Our target is a DUF3883 domain-containing protein, possibly just one domain of it, with this sequence: MIESKAIEFVAKYYQNLGYSVIDRQKDNVGYDLLVENSIEKLHIEVKGTSGPDRRFFLSRNERRKSEEIPEWRLALVSSALSKPRMKIYTASEMERAFSFDAKCWECTENNQDTSL

The site combines a helical face with neighbouring strands and loops, and offers aromatic, aliphatic and charged side chains.

We start from this 94-residue helical minibinder: SEKEELKKLIKMVKEVIEELDTGKNPKDKIRALMNAFHDAIIRGLEVSAEMINLLAALRKAIKKADKENEEKAAKEIKKVLKKLLKELEEELED

Everything you will hear, structures and binding effects alike, is computed rather than measured. Mutations are always in the binder, and each mutant is built on and compared with the best design so far, the incumbent.

We begin with I42T, in helix 2. The starting design has no reliable docked position, so Ile42 has no known partner. Following I42T, the target is predicted to be bound better, and the mutant becomes the incumbent. Thr42 only grazes the target's Ile88, too little to explain the gain.

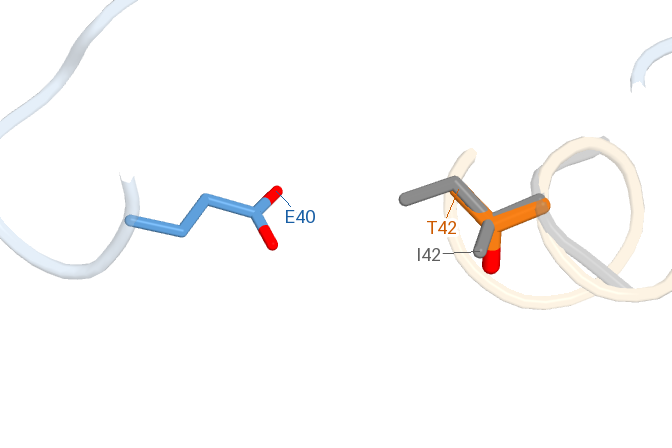
I42T near the target's Glu40, with the old side chain gray, the new one orange and target residues blue. Only one of the repeated predictions is pictured each time, with dashes for its possible hydrogen bonds; the description keeps to bonds found in a majority of the models.

Next is E91S, in helix 4, where Glu91 forms a salt bridge with the target's Arg85. Once this variant is adopted, the binder is expected to hold more loosely, so we keep Glu91. The complex becomes uncertain, probably because short, neutral serine cannot replace that charge pair.

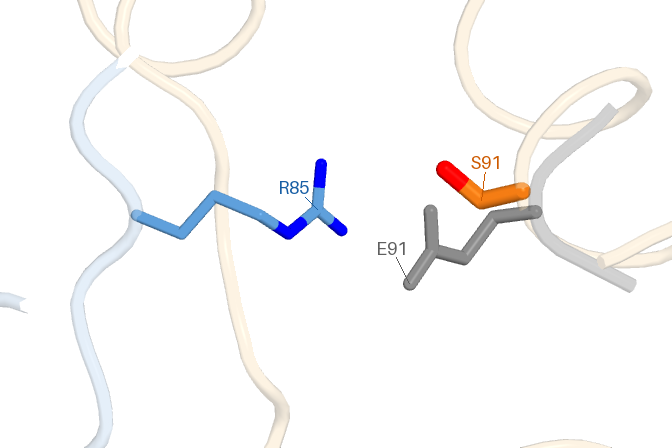
E91S beside the target's Arg85.

M34F changes a helix 2 methionine with no consistent target contact. It renders the binder less sticky in the model, and we drop it. No dependable pose emerges; perhaps a rigid ring fits poorly where a flexible chain did.

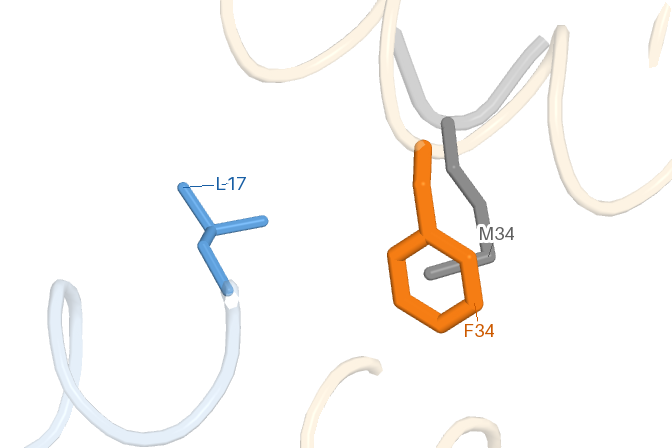
M34F with the target's Leu17.

Now H38E. His38, on helix 2, hydrogen-bonds to the target's Tyr13 and Tyr19 and rests against both and Leu17. The target is predicted to be bound about as well as by the incumbent, which stays. Glu38 keeps only Leu17, and the binder's Arg59 loses some contacts too. Apparently the histidine's hydrogen bonds are dispensable here.

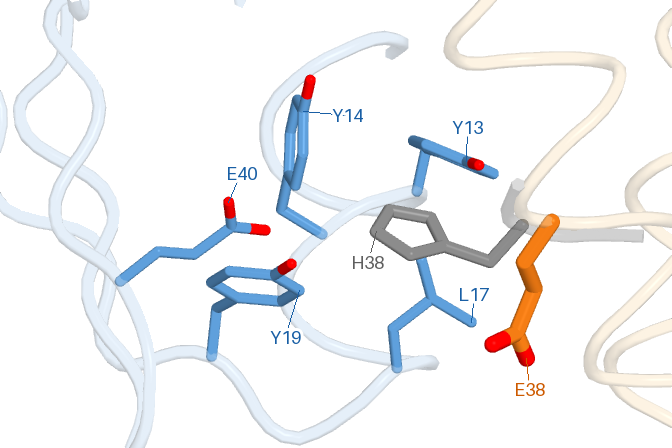
H38E among the target's Tyr13, Tyr14, Leu17, Tyr19 and Glu40.

Take I41A/V47A/R59N. Ile41 lies against the target's Tyr13 and Ile88, loop residue Val47 pairs backbones with its Met86, and Arg59 touches and hydrogen-bonds to its Asn16 and Leu17. Modelled binding is looser, and we move on without them. Docking is uncertain, and with all three side chains shortened we cannot single one out.

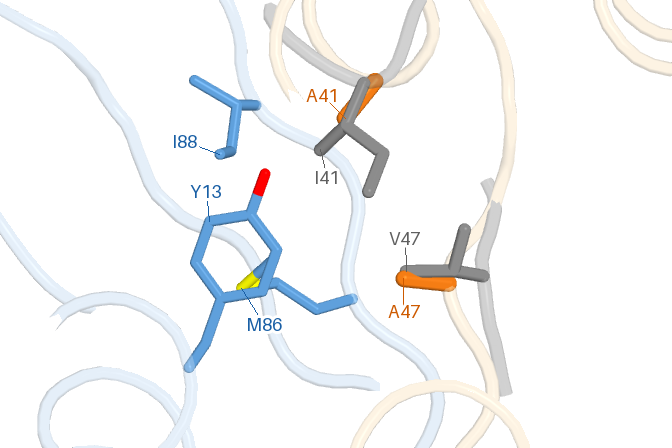
V47A and I41A with the target's Tyr13, Met86 and Ile88.

In E2R/A56L/E91K, the two glutamates had salt bridges to the target's Lys87 and Arg85 respectively, while Ala56 sat against its Asn16. The combination renders the binder far less sticky by prediction, and is discarded. No clear pose survives. Positive charges now approach positive charges, and leucine may crowd Asn16; either could contribute.

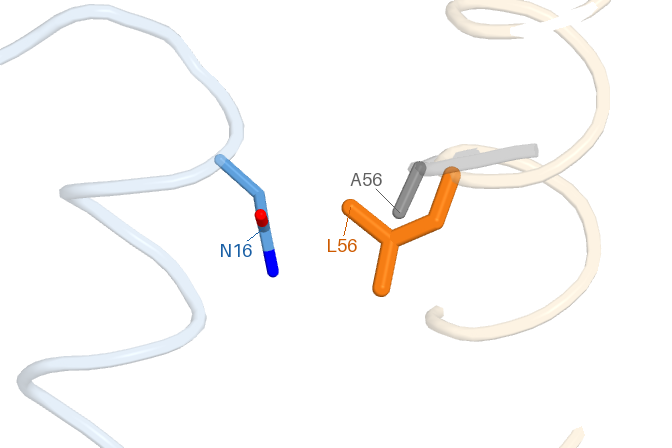
A56L beside the target's Asn16.

G44E sits in the loop after helix 2, where the glycine backbone hydrogen-bonds to the target's Lys87. Following it, the target is predicted to be bound far worse, so glycine stays. The model finds no settled complex. Glutamate might seem a good partner for lysine, but this turn may need backbone angles that favor glycine.

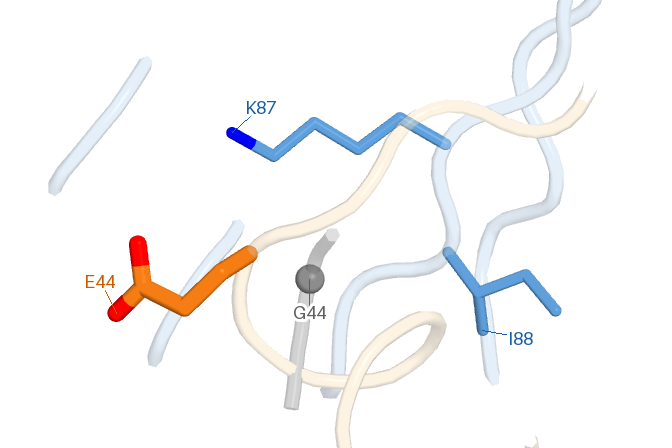
G44E near the target's Lys87 and Ile88.

With N53I we replace a helix 3 asparagine that just brushes the target's Lys12. The binder is expected to bind more loosely, and Asn53 remains. The pose is again unreliable; a greasy, branched side chain probably makes a poor neighbour for lysine's charged tip.

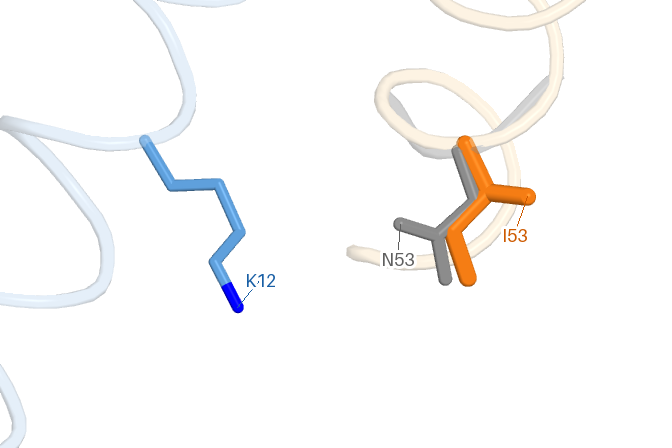
N53I beside the target's Lys12.

Consider V47A/I52V/R59N. Val47 lies along the target's Met86, Ile52 presses on its Phe9 and Tyr13, and Arg59 reaches its Asn16 and Leu17. This trio makes the binder stickier in the calculation, giving us a new incumbent. Ala47 retains the backbone hydrogen bond, Val52 retains both rings, and Asn59 merely skims Asn16. No single mutation earns the credit, though suspicion for the earlier trio's loss now falls on I41A.

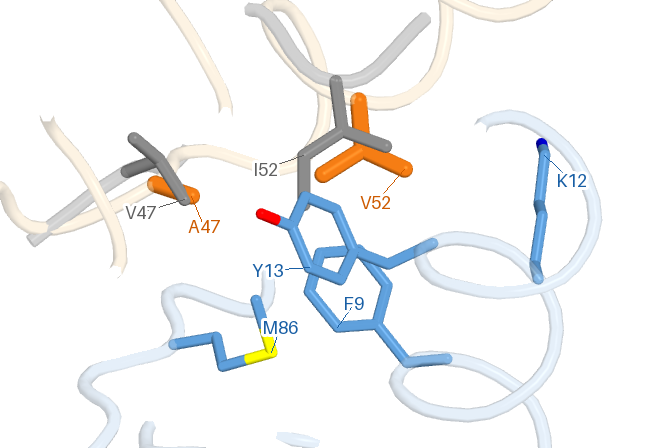
I52V and V47A with the target's Phe9, Lys12, Tyr13 and Met86.

A47K revisits the alanine whose backbone bonds to the target's Met86. The target is predicted to be bound far worse, and we keep alanine. There is no trustworthy pose. Where valine and alanine both fit, a long, charged chain is probably hard to accommodate.

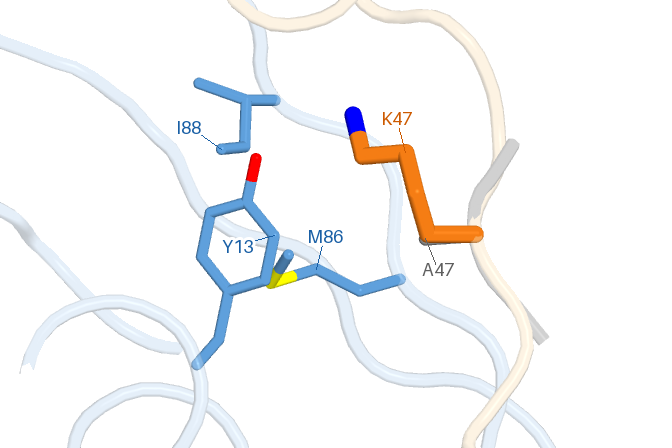
A47K with the target's Tyr13, Met86 and Ile88.

E50Q removes the charge from a helix 3 glutamate with no lasting target contact. Once it is made, the binder is expected to bind much as before, so the incumbent stands. Gln50 finds no steady partner either, suggesting this charge matters little.

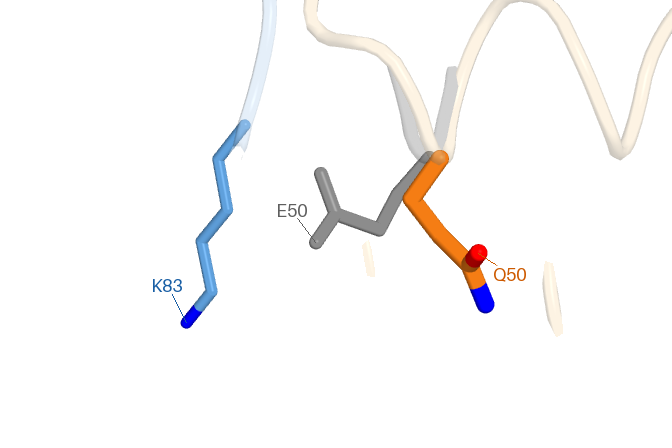
E50Q near the target's Lys83.

Then comes E46M/A49I/E50D. Loop residue Glu46 forms salt bridges with the target's Arg54 and Arg85 and leans on Arg85 and Lys87. Ala49 nestles against the target's Phe9 and Pro84, bonding to the latter's backbone, while Glu50 has no regular partner. The modelled binder becomes far less sticky, and we reject all three. It no longer docks convincingly, plausibly through lost charge at 46, crowding at 49, or both.

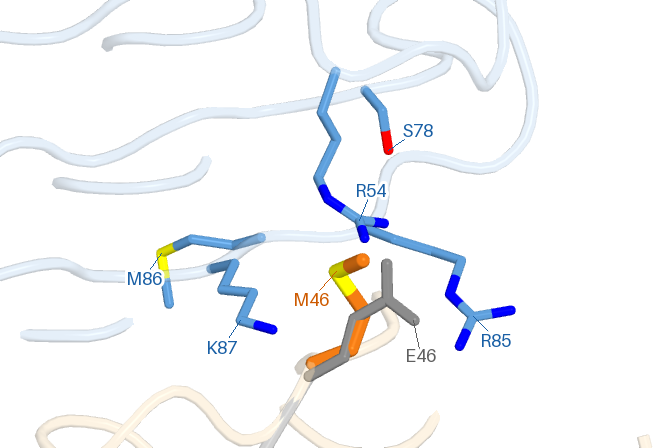
E46M among the target's Arg54, Ser78, Arg85, Met86 and Lys87.

E46D/A49G/N53L alters the same Glu46 and Ala49, plus Asn53, which now hydrogen-bonds to the target's Lys12. Predicted binding is far worse than the incumbent's, so none is kept. The pose is unresolved. Aspartate may fall short of the arginines, glycine gives up packing, and leucine cannot make that hydrogen bond, but we cannot separate these effects.

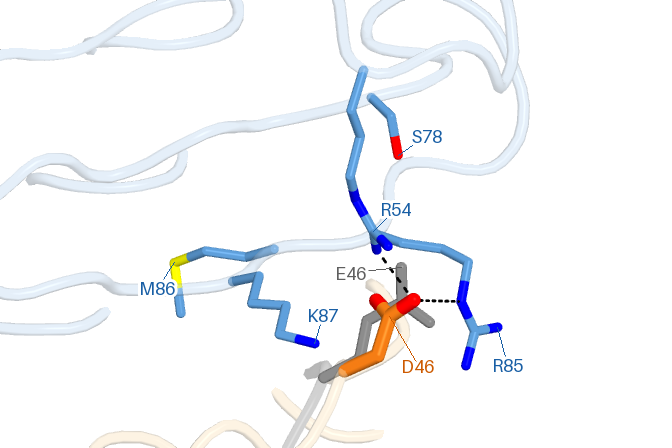
E46D among the target's Arg54, Ser78, Arg85, Met86 and Lys87.

A47P returns to the backbone link with the target's Met86. With this variant, the binder is expected to hold far more loosely, and alanine stays. No firm placement is found. Proline lacks an amide hydrogen and restricts the backbone, and either could spoil the pairing.

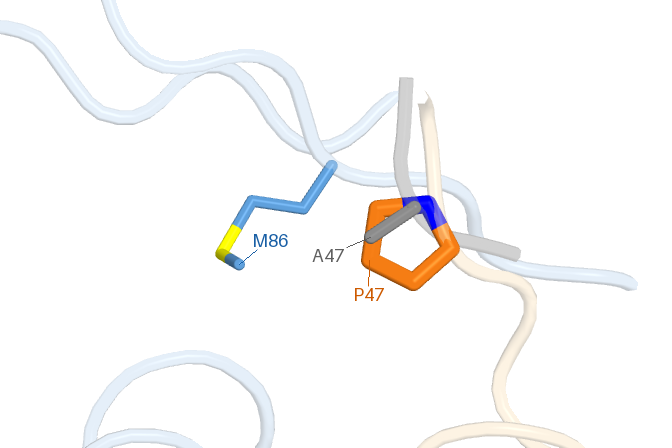
A47P beside the target's Met86.

F37I changes a helix 2 phenylalanine that makes no persistent target contact. It renders the binder stickier in the model, and we carry it forward. Ile37 has no steady partner either, and the binder's Glu2 even loses its salt bridge to the target's Lys87. The contacts don't explain this; altered packing within the binder is one possibility.

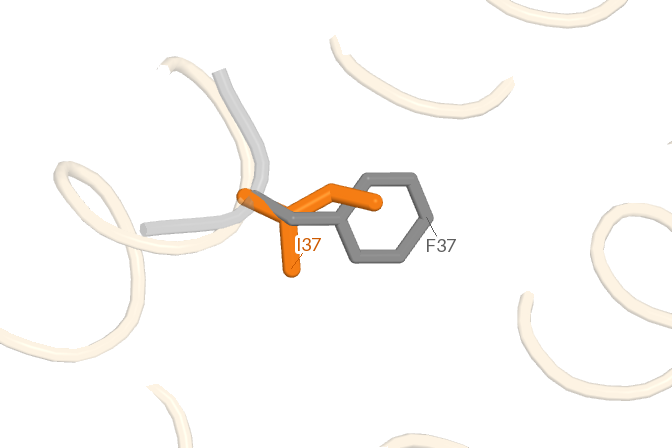
F37I, with no target residue close enough to be drawn.

A56G removes the helix 3 methyl group resting on the target's Asn16. Following it, the target is predicted to be bound better, and this mutant takes over. Gly56 hardly touches Asn16, but the backbone of the binder's Val52 now hydrogen-bonds to it. Glycine usually destabilizes helices, yet here it may let Asn16 come closer.

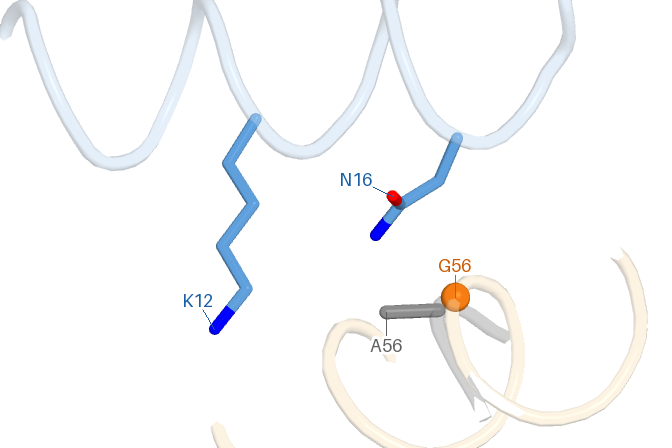
A56G with the target's Lys12 and Asn16.

We see M34F again, with Met34 now lightly touching the target's Asn16 and Leu17. The binder is expected to bind far more loosely, so methionine remains. Phe34 packs against Leu17, and some nearby contacts appear, but the binder's Ile41, Glu46 and Ala47 lose packing on the target's Ile88, Lys87 and Met86. The ring may tilt the binder away from that strand.

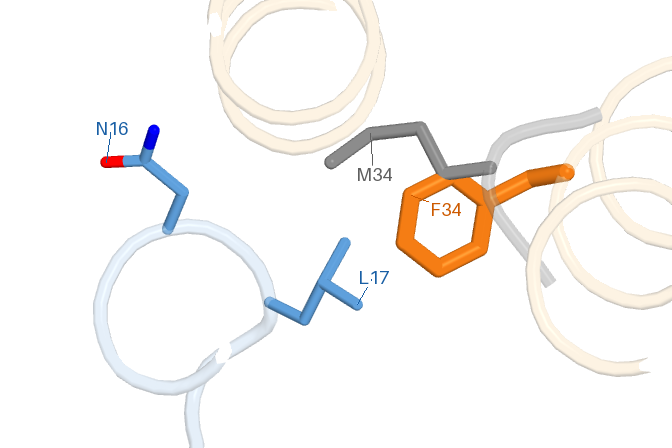
M34F with the target's Asn16 and Leu17.

In H38M/L45I/G56A, His38 starts out hydrogen-bonded to the target's Tyr13 and Tyr19, Leu45 grazes its Met86, and Gly56 grazes its Asn16. The computed binder is far less sticky, and we leave these behind. Met38 packs on Leu17 and Tyr19 without hydrogen bonds, Ile45 brushes Met86 and Lys87, and Ala56 rests on Asn16 again, while the binder's Glu46, Ala47 and Val52 lose some packing. Undoing A56G probably contributes, though the others may too.

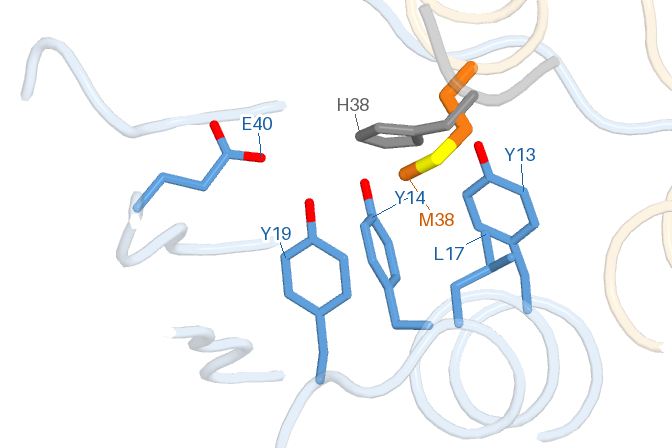
H38M among the target's Tyr13, Tyr14, Leu17, Tyr19 and Glu40.

Here is I41A alone, trimming the isoleucine that lies against the target's Tyr13 and Ile88. The target is predicted to be bound far worse, and we retain Ile41. Alanine scarcely reaches either residue, and new packing by the binder's Met34 and His38 does not compensate. Isoleucine probably fills the hydrophobic gap between the target's helix and strand.

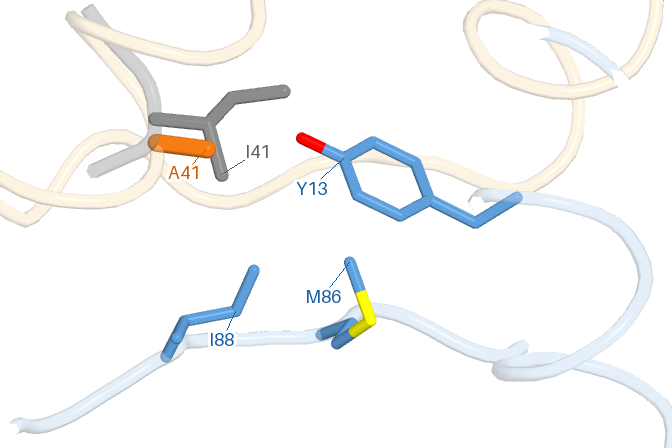
I41A with the target's Tyr13, Met86 and Ile88.

The best design overall, then, carries F37I/I42T/V47A/I52V/A56G/R59N. It has a confidently modelled interface and is predicted to bind far better than the start.

Its sequence is: SEKEELKKLIKMVKEVIEELDTGKNPKDKIRALMNAIHDAITRGLEASAEMVNLLGALNKAIKKADKENEEKAAKEIKKVLKKLLKELEEELED

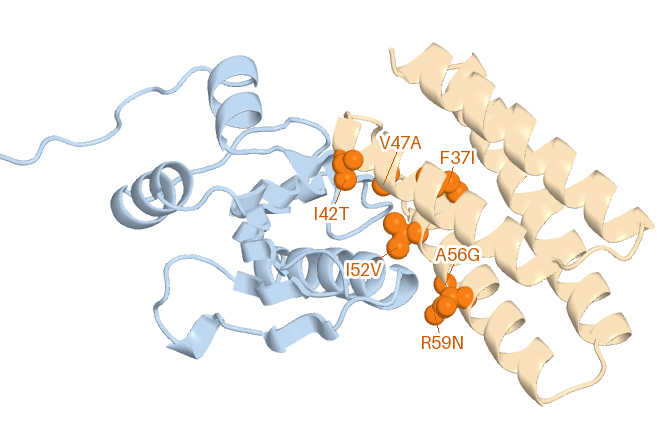
The final complex, target pale blue and binder pale orange, with side chains that differ from the start as orange spheres.

So what does this target want? The predictions favor hydrophobic coverage of its Phe9, Tyr13 and Ile88, supplied by the binder's Ile41, Val52 and Leu55. They favor glycine at binder position 44 and small residues at 47 and 49, whose backbones pair with the target's Met86 and Pro84. They favor glutamates at 46 and 91 facing the target's arginines, polar Asn53 toward its Lys12, and glycine at 56 beside its Asn16. His38 engages the target's tyrosines, although glutamate did about as well. Threonine at 42 and isoleucine at 37 are preferred for reasons the contacts leave open.

The models advise against phenylalanine at 34, alanine at 41, lysine or proline at 47, isoleucine at 53 and losing the acid at 91. The evidence for 46 and 49 is softer, since they changed only in combination. Above all, the predictions favor a close fit to the target's strand and room around its Asn16 over simply adding bulk.